Target, the pyridoxamine 5'-phosphate oxidase N-terminal domain-containing protein from Cenarchaeum symbiosum: MEEPKPFPKQDRDEFLKKQKLLRLATTCPDGTPHVVPVWYEYANGKINIGTNTGTQKARNVKSCPRAGFCVDEGVDAPGVTAVAGSGSANVILDSNVVRNIENSILSRYPMTNTSTGEILDLTDCIIEITPDKYYSW

Starting nanobody, numbered sequentially along the chain: QVQLVESGGGLVQAGGSLRLSCAASGSDISFNTVGWYRQAPGKQRELVAAITPRGRIKYADSVKGRFTISRDNAKNTVYLQMNSLKPGDTAVYYCNLLERIGASIFRYWGQGTQVTVSS

In silico complex, binder last:
Amino acid sequence: MEEPKPFPKQDRDEFLKKQKLLRLATTCPDGTPHVVPVWYEYANGKINIGTNTGTQKARNVKSCPRAGFCVDEGVDAPGVTAVAGSGSANVILDSNVVRNIENSILSRYPMTNTSTGEILDLTDCIIEITPDKYYSW
Amino acid sequence: QVQLVESGGGLVQAGGSLRLSCAASGSDISFNTVGWYRQAPGKQRELVAAITPRGRIKYADSVKGRFTISRDNAKNTVYLQMNSLKPGDTAVYYCNLLERIGASIFRYWGQGTQVTVSS
Repeated sequence: MEEPKPFPKQDRDEFLKKQKLLRLATTCPDGTPHVVPVWYEYANGKINIGTNTGTQKARNVKSCPRAGFCVDEGVDAPGVTAVAGSGSANVILDSNVVRNIENSILSRYPMTNTSTGEILDLTDCIIEITPDKYYSW
Repeated sequence: QVQLVESGGGLVQAGGSLRLSCAASGSDISFNTVGWYRQAPGKQRELVAAITPRGRIKYADSVKGRFTISRDNAKNTVYLQMNSLKPGDTAVYYCNLLERIGASIFRYWGQGTQVTVSS
């Protein structure tokens, strides 16, 4: 079976900018993988995720500053289109930077039953991923 | 499972005070927005007070200067001190917790505690 060819960089970057949900993988201190769907933005070669410092994903990044990711499209046969990868990760805490990045992230999503202000109040950090490996198909 | 248990409601004369408590379990209040809503008969449920993870506090205009929200993160408990109570404060008071998990936002409610202010 022939392996799929990777996207050219431009196609990969366009796919990452377009998608709405990212599956974030982080590693707990005991080695257990933690995987959750997140809102994100891909900008300037980085993936930004708004969250709070008490979440497992944020604690995992502080203890192990690596993350995996997968964004995908399509659920029907013959296949799902995806960009996945891994990279270094850090937790940004500066409140002005956090607010600015989270506002940019949230602008990509329609809000019902919750306001942008309420989500901003829940967000005290950004997980910033700098990808160093990509896979696509 | 997140649970919120209110206590401290009751009957009080106008000008009096009550202190409501809400004990939370299944979620750490220090990372969530927690607060109090109230609903009088025939009215919509309305925000009374909330405190955010960073400690920012919001009050309804009708209660500013009379009510004080606080929390004890070690006890996972949020409080509402209600002073200078008026008959218009009569309502069922509900504890509320707003939590973000991944790409989802969840609201949790307590059972409510009745506050009745007699003139």

The target site combined a strand (V36 to V38) and the adjoining W39, a loop around N52 and G54, and a helical stretch from E118 to L122. Its acidic residues E102, E118 and D121 formed salt bridges with the binder's R100, R107 and R56, respectively. Binder positions 31 and 32 lay in CDR1, 52 to 56 in CDR2, and 98 to 107 in CDR3. All structures and binding effects here were computed, not measured.

## Candidate 1

The replacements were F to Y at position 31, L to F at 98 and I to D at 105. F31 had rested on target G54, L98 on E118 and L122, and I105 on W39, T114 and I119. Predicted binding was sharply down, and the starting design stayed. No reliable pose emerged; placing a charge against hydrophobic W39 and I119 may have been costly.

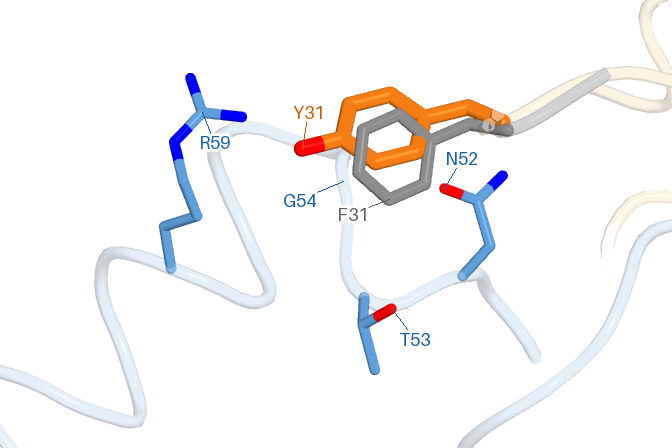
F to Y at 31, overlaid on the earlier pose near target N52 and G54, with the old side chain gray, the new orange and target residues blue. Each close-up shows one of several predicted models, with close polar atoms joined by dashes; the text counts only contacts that most of the models share.

## Candidate 2

This candidate changed F to L at position 31, A to S at 103 and R to L at 107. F31 had touched target G54, A103 had packed against V38 and W39 with a backbone hydrogen bond to P37, and R107 had paired with E118. Upon these replacements, the modelled complex formed far less readily. Its placement was uncertain, perhaps partly because leucine could not keep the salt bridge.

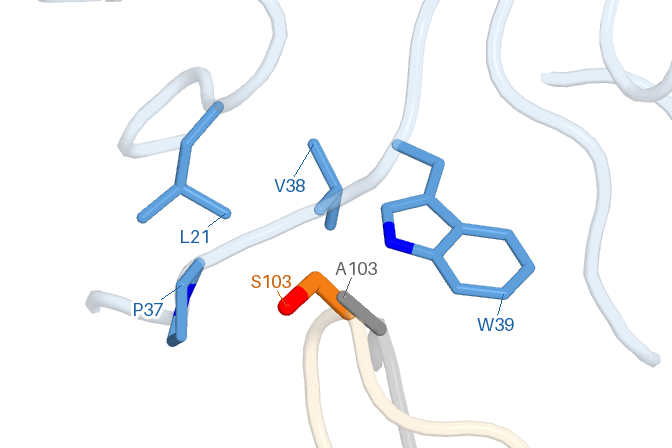
A to S at 103, near target P37, V38 and W39.

## Candidate 3

The replacements were F to I at position 31, beside target G54, and L to F at 98, beside E118 and L122. Under this pair, predicted binding was better, making it the best design so far. I31 additionally reached target N52 and F98 reached I119, although binder R100 lost its hydrogen bond to T123. Fuller packing probably helped, but neither replacement was tested alone.

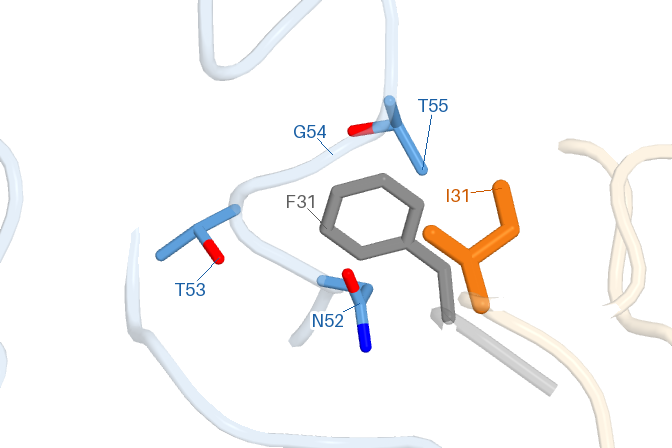
F to I at 31, near target N52, G54 and T55.

## Candidate 4

Next came R to N at position 54, F to L at 98 and I to V at 105. R54 had touched target D121 and hydrogen-bonded to the backbone of L120 and T123; F98 had covered E118, I119 and L122; I105 now lay against T114. Put simply, this binder was predicted to stick less tightly, so candidate 3 stayed. N54 had no lasting contact, L98 missed I119, and R107 lost a hydrogen bond to target N113. These losses apparently outweighed V105's packing against W39 and I119.

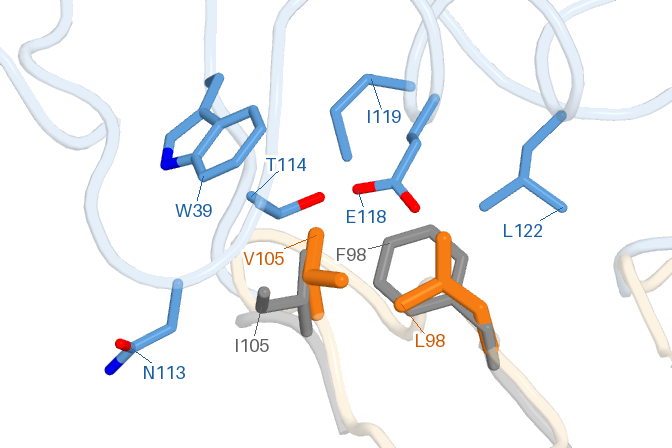
F to L at 98 and I to V at 105, near target W39, I119 and L122.

## Candidate 5

This candidate changed I to Q at position 31, against target N52 and G54, and R to G at 54, which had bonded to the backbone of L120 and T123. The computed call was that binding fell steeply. The binder shifted: Q31 hydrogen-bonded to the backbone of target Q56, binder G54 only grazed the surface, and F98 left E118. Removing packing and hydrogen bonds together probably loosened the original seating.

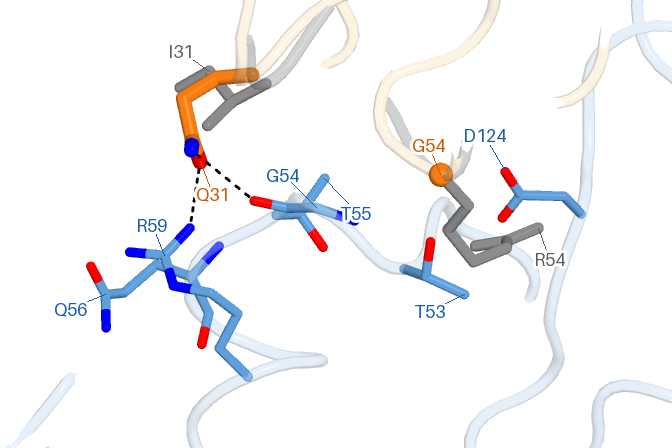
I to Q at 31 and R to G at 54, near target G54, Q56 and D124, with the old binder overlaid on the new pose.

## Candidate 6

The replacements were N to T at position 32, F to A at 98 and G to R at 102. N32 had brushed target L122, F98 had covered E118, I119 and L122, and G102 had skimmed V36 to V38 and K57. With these, the complex was predicted to form much less readily. No dependable pose remained. Alanine probably left the hydrophobic patch uncovered, while arginine may have crowded the strand.

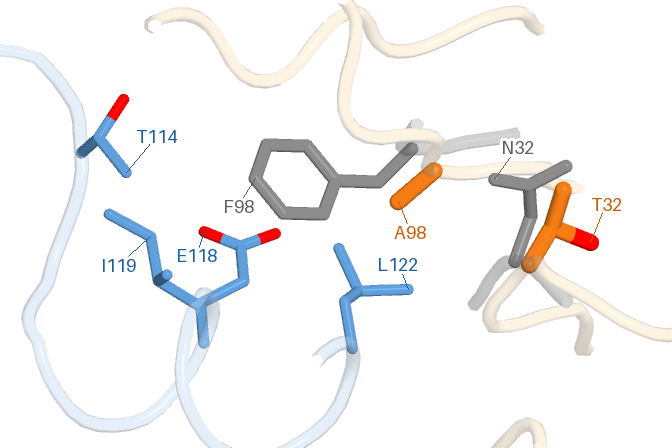
F to A at 98 and N to T at 32, near target E118, I119 and L122.

## Candidate 7

Here the changes were I to M at position 31, P to S at 53 and G to T at 102. The old residues had met target N52 and G54, L122, and the V36 to V38 strand, respectively. Under these replacements, modelled binding was far worse. No pose was convincing; losing proline's rigidity and nonpolar contact may have contributed.

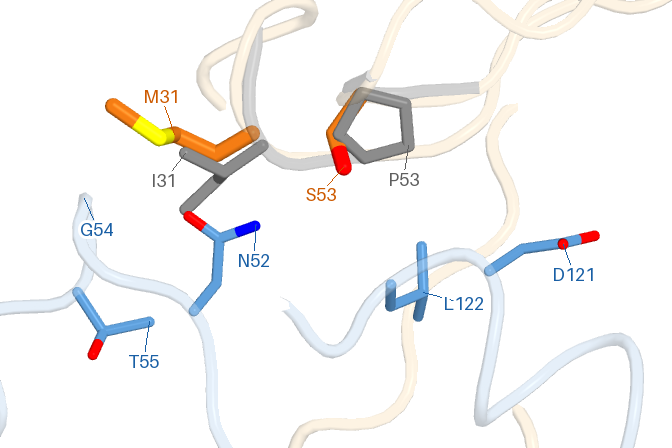
I to M at 31 and P to S at 53, overlaid on the earlier pose near target N52, G54 and L122.

## Candidate 8

This candidate changed G to S at position 102, beside the target strand, and R to P at 107, which had bonded to E118 and the N113 backbone. In short, it was expected to stick far less tightly. It found no clear placement. Proline could supply neither of arginine's interactions and may have distorted CDR3.

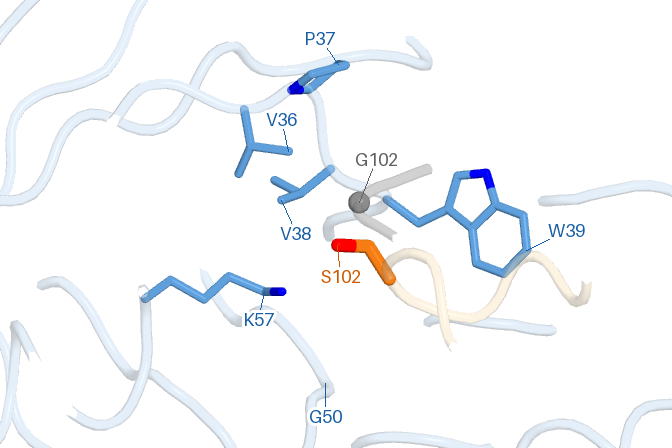
G to S at 102, overlaid on the earlier pose near target V36 to W39.

## Candidate 9

The replacements were P to I at position 53, E to I at 99 and A to T at 103. P53 had packed on target L122, E99 had grazed it, and A103 had nestled against P37 to W39. The prediction put binding far down, with no trustworthy pose. Branched threonine may have fitted poorly where the two backbones approached closely.

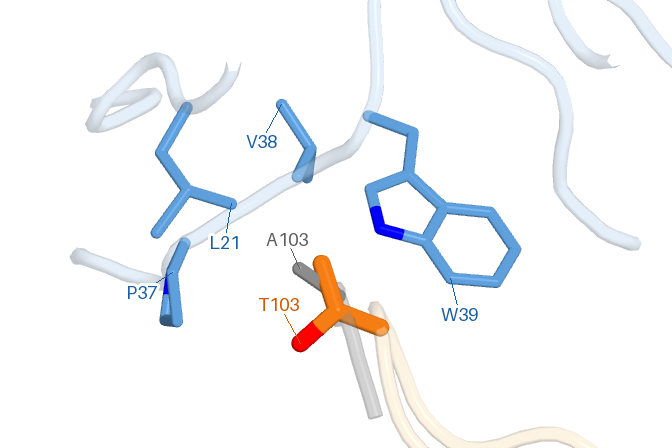
A to T at 103, near target P37, V38 and W39.

## Candidate 10

Next were T to V at position 52, against target D121; F to Y at 98, against E118, I119 and L122; and R to G at 100. R100 had packed on W39 and I119 while bonding to E102 and the G50 backbone. Upon these changes, the computed complex formed far less readily. Its arrangement was unresolved, plausibly because glycine removed a positively charged anchor.

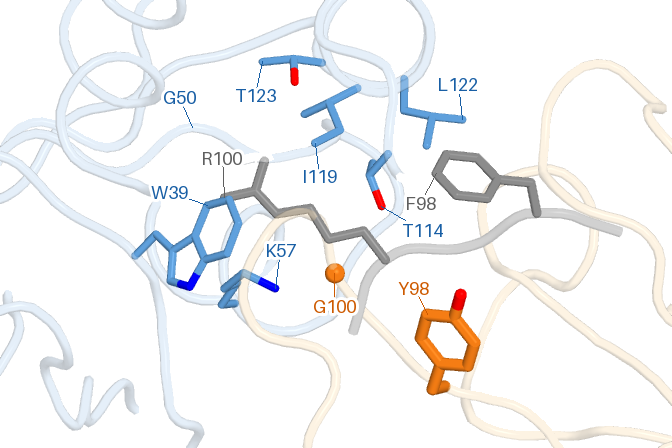
R to G at 100 and F to Y at 98, near target W39, G50 and L122.

## Candidate 11

This candidate changed N to F at position 32, G to L at 102 and R to N at 107. N32 had brushed target L122, G102 had skimmed the strand, and R107 had held E118 and N113. Under this combination, predicted binding was much worse, without a credible pose. Added bulk and the lost charge were both possible causes.

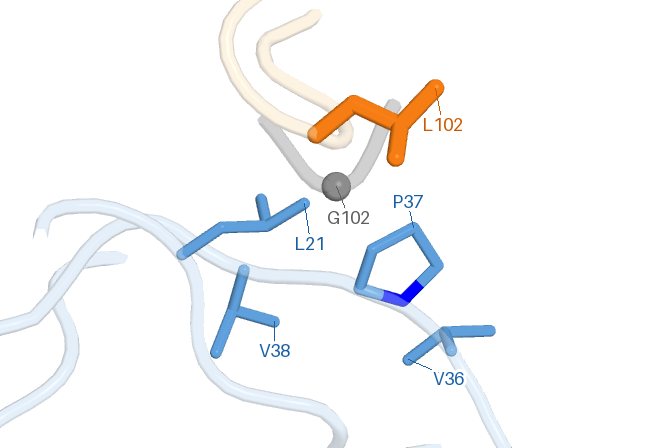
G to L at 102, near target L21, V36 and P37.

## Candidate 12

The replacements were R to P at position 100, the partner of target E102 and G50, and A to R at 103, against P37 to W39. Simply put, the binder was predicted to hold far less tightly. No pose stood out. Proline removed the salt bridge, and arginine probably overfilled alanine's space.

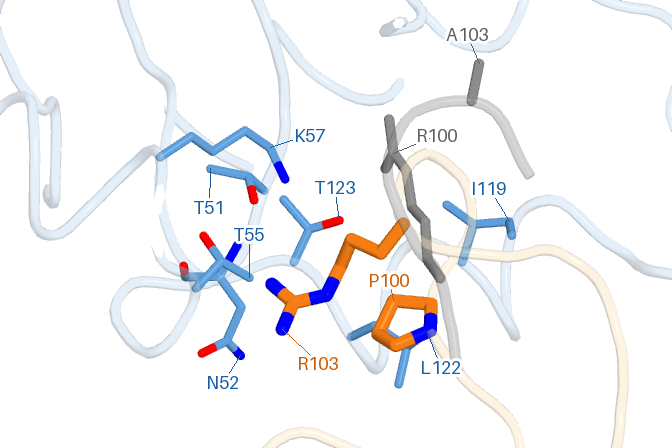
A to R at 103 and R to P at 100, overlaid on the earlier pose near target N52, K57 and I119.

## Candidate 13

Here the changes were I to N at position 31, F to W at 98 and E to I at 99. I31 had met target N52 and G54, F98 had covered E118, I119 and L122, and E99 had grazed L122. The computed verdict was a large drop in binding. The binder moved, leaving N31 on G54 alone, W98 on L122 alone and I99 without a stable partner. Tryptophan may have been too large to sit as phenylalanine had.

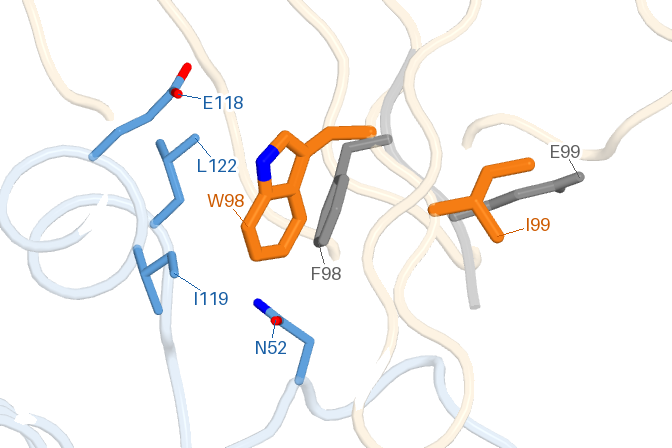
F to W at 98 and E to I at 99, near target I119 and L122, with the old binder overlaid on the new pose.

## Candidate 14

The replacements were N to A at position 32, R to Q at 54 and R to K at 100. N32 had brushed target L122; R54 had met L120, D121 and T123; R100 had engaged W39, G50, E102 and I119. Upon these changes, the modelled complex formed more readily, and this became the best design so far. A32 still brushed L122, Q54 packed on D124, and K100 kept all its partners except I119. Binder I105 traded T114 for W39, and R107 released N113. Lysine apparently preserved the charged anchor, but the contacts did not clearly explain the gain.

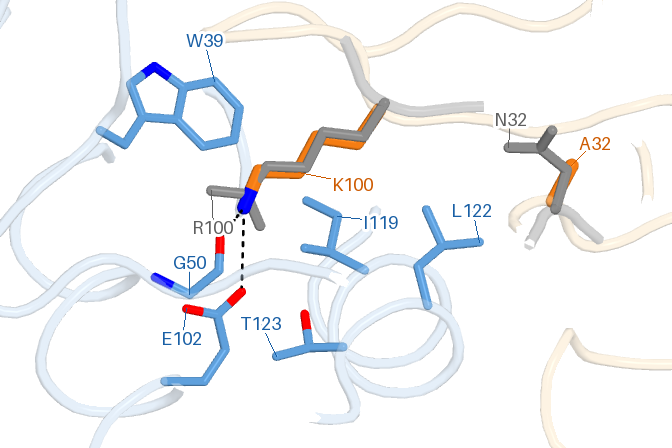
R to K at 100 and N to A at 32, near target W39, G50, E102 and L122.

## Candidate 15

This candidate changed R to P at position 56, E to D at 99 and S to N at 104. R56 had paired with target D121, while E99 and S104 had lightly touched L122 and W39, respectively. Under these replacements, predicted binding was far worse, so candidate 14 stayed. The pose shifted, P56 lost contact, I105 left W39, and D99 and N104 remained marginal. The missing salt bridge was a likely contributor.

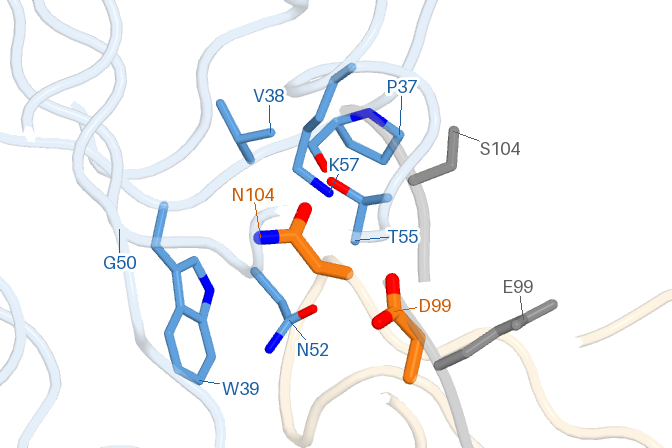
S to N at 104 and E to D at 99, near target W39 and G50, with the old binder overlaid on the new pose.

## Candidate 16

The replacements were P to L at position 53 and E to V at 99, both beside target L122, and G to F at 102, beside V36 to V38. Put plainly, the binder was expected to stick much less tightly. Yet L53 packed on L122 and D124, F102 packed on V36 and P37, and Q54 gained hydrogen bonds, while V99 still grazed L122. A103 lost its packing against W39, hinting that bulk at 102 disturbed the loop, though the contacts explained little of so large a drop.

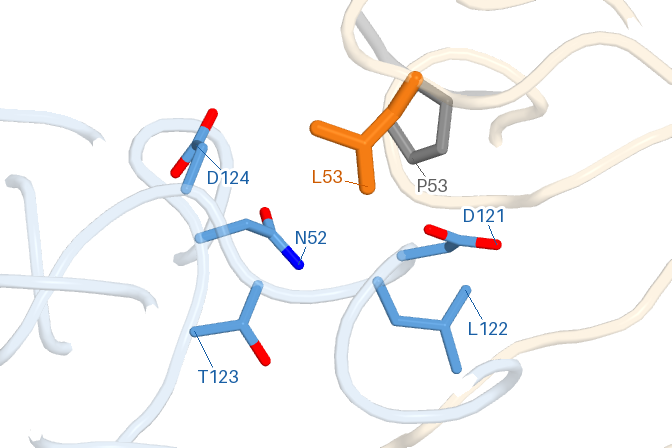
P to L at 53, near target D121, L122 and D124.

## Candidate 17

Next came P to L at position 53, G to A at 102 and R to I at 107, whose old residues had met target L122, the strand and E118, respectively. Predicted binding was steeply down, with no reliable pose. Besides the lost salt bridge, even alanine may have restricted a loop shape that glycine allowed.

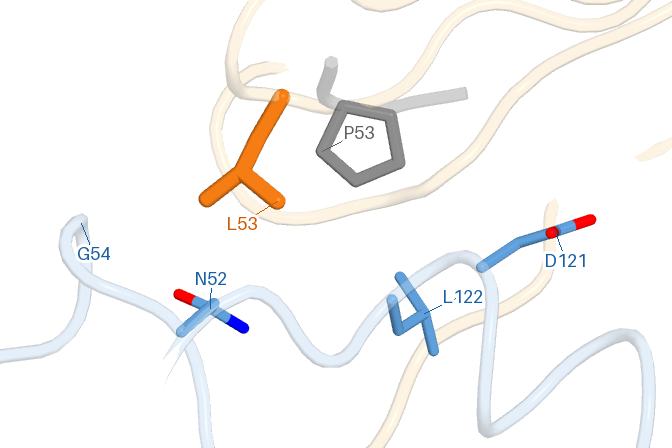
P to L at 53, near target N52, D121 and L122.

## Candidate 18

This candidate changed I to N at position 31, against target N52 and G54, and R to N at 107, paired with E118. Upon both replacements, the complex was computed to form far less readily. No dependable placement emerged; asparagine probably substituted poorly for both a nonpolar contact and a long, charged one.

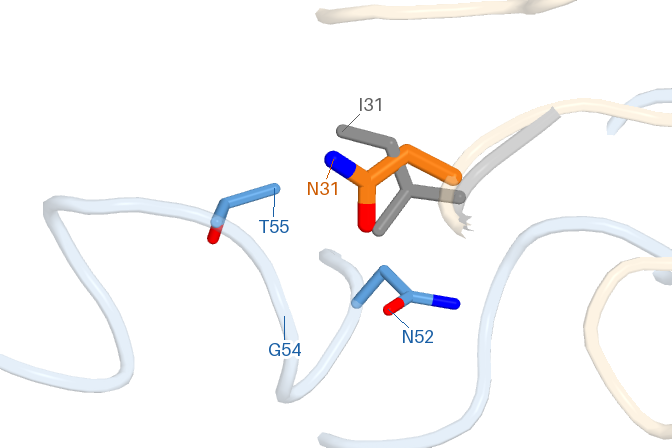
I to N at 31, overlaid on the earlier pose near target N52, G54 and T55.

## The resulting design

Candidate 14 was the best overall, carrying I31, A32, Q54, F98 and K100. Its interface was confidently modelled, and its predicted binding was far better than the start's.

Final sequence: QVQLVESGGGLVQAGGSLRLSCAASGSDISIATVGWYRQAPGKQRELVAAITPQGRIKYADSVKGRFTISRDNAKNTVYLQMNSLKPGDTAVYYCNLFEKIGASIFRYWGQGTQVTVSS

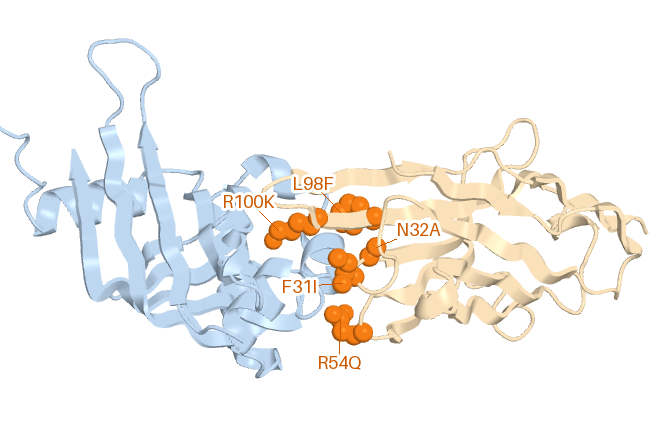
The whole final complex, with the target pale blue, the binder pale orange and side chains differing from the start as orange spheres.

The predictions favored positive charges facing the target's acids: binder K100 at E102, R107 at E118, and R56 and K58 at D121. Between them, they favored close packing, with F98 over target I119 and L122, I105 on W39 and I119, and P53 on L122. At the edges, binder I31 suited target N52 and G54, and binder T52 and Q54 rested on D121 and D124. Along the target's V36 to W39 stretch, they favored small residues, G102 and A103, with the latter bonding through its backbone.

Every candidate that removed the charge at 56, 100 or 107, enlarged 102 or 103, replaced P53, or made 31 polar was predicted to bind far worse. Because replacements always came in groups, these remained patterns rather than isolated effects. On that evidence, the predictions favored avoiding such changes and keeping the salt bridges, a phenylalanine-sized ring at 98 and a compact CDR3 tip.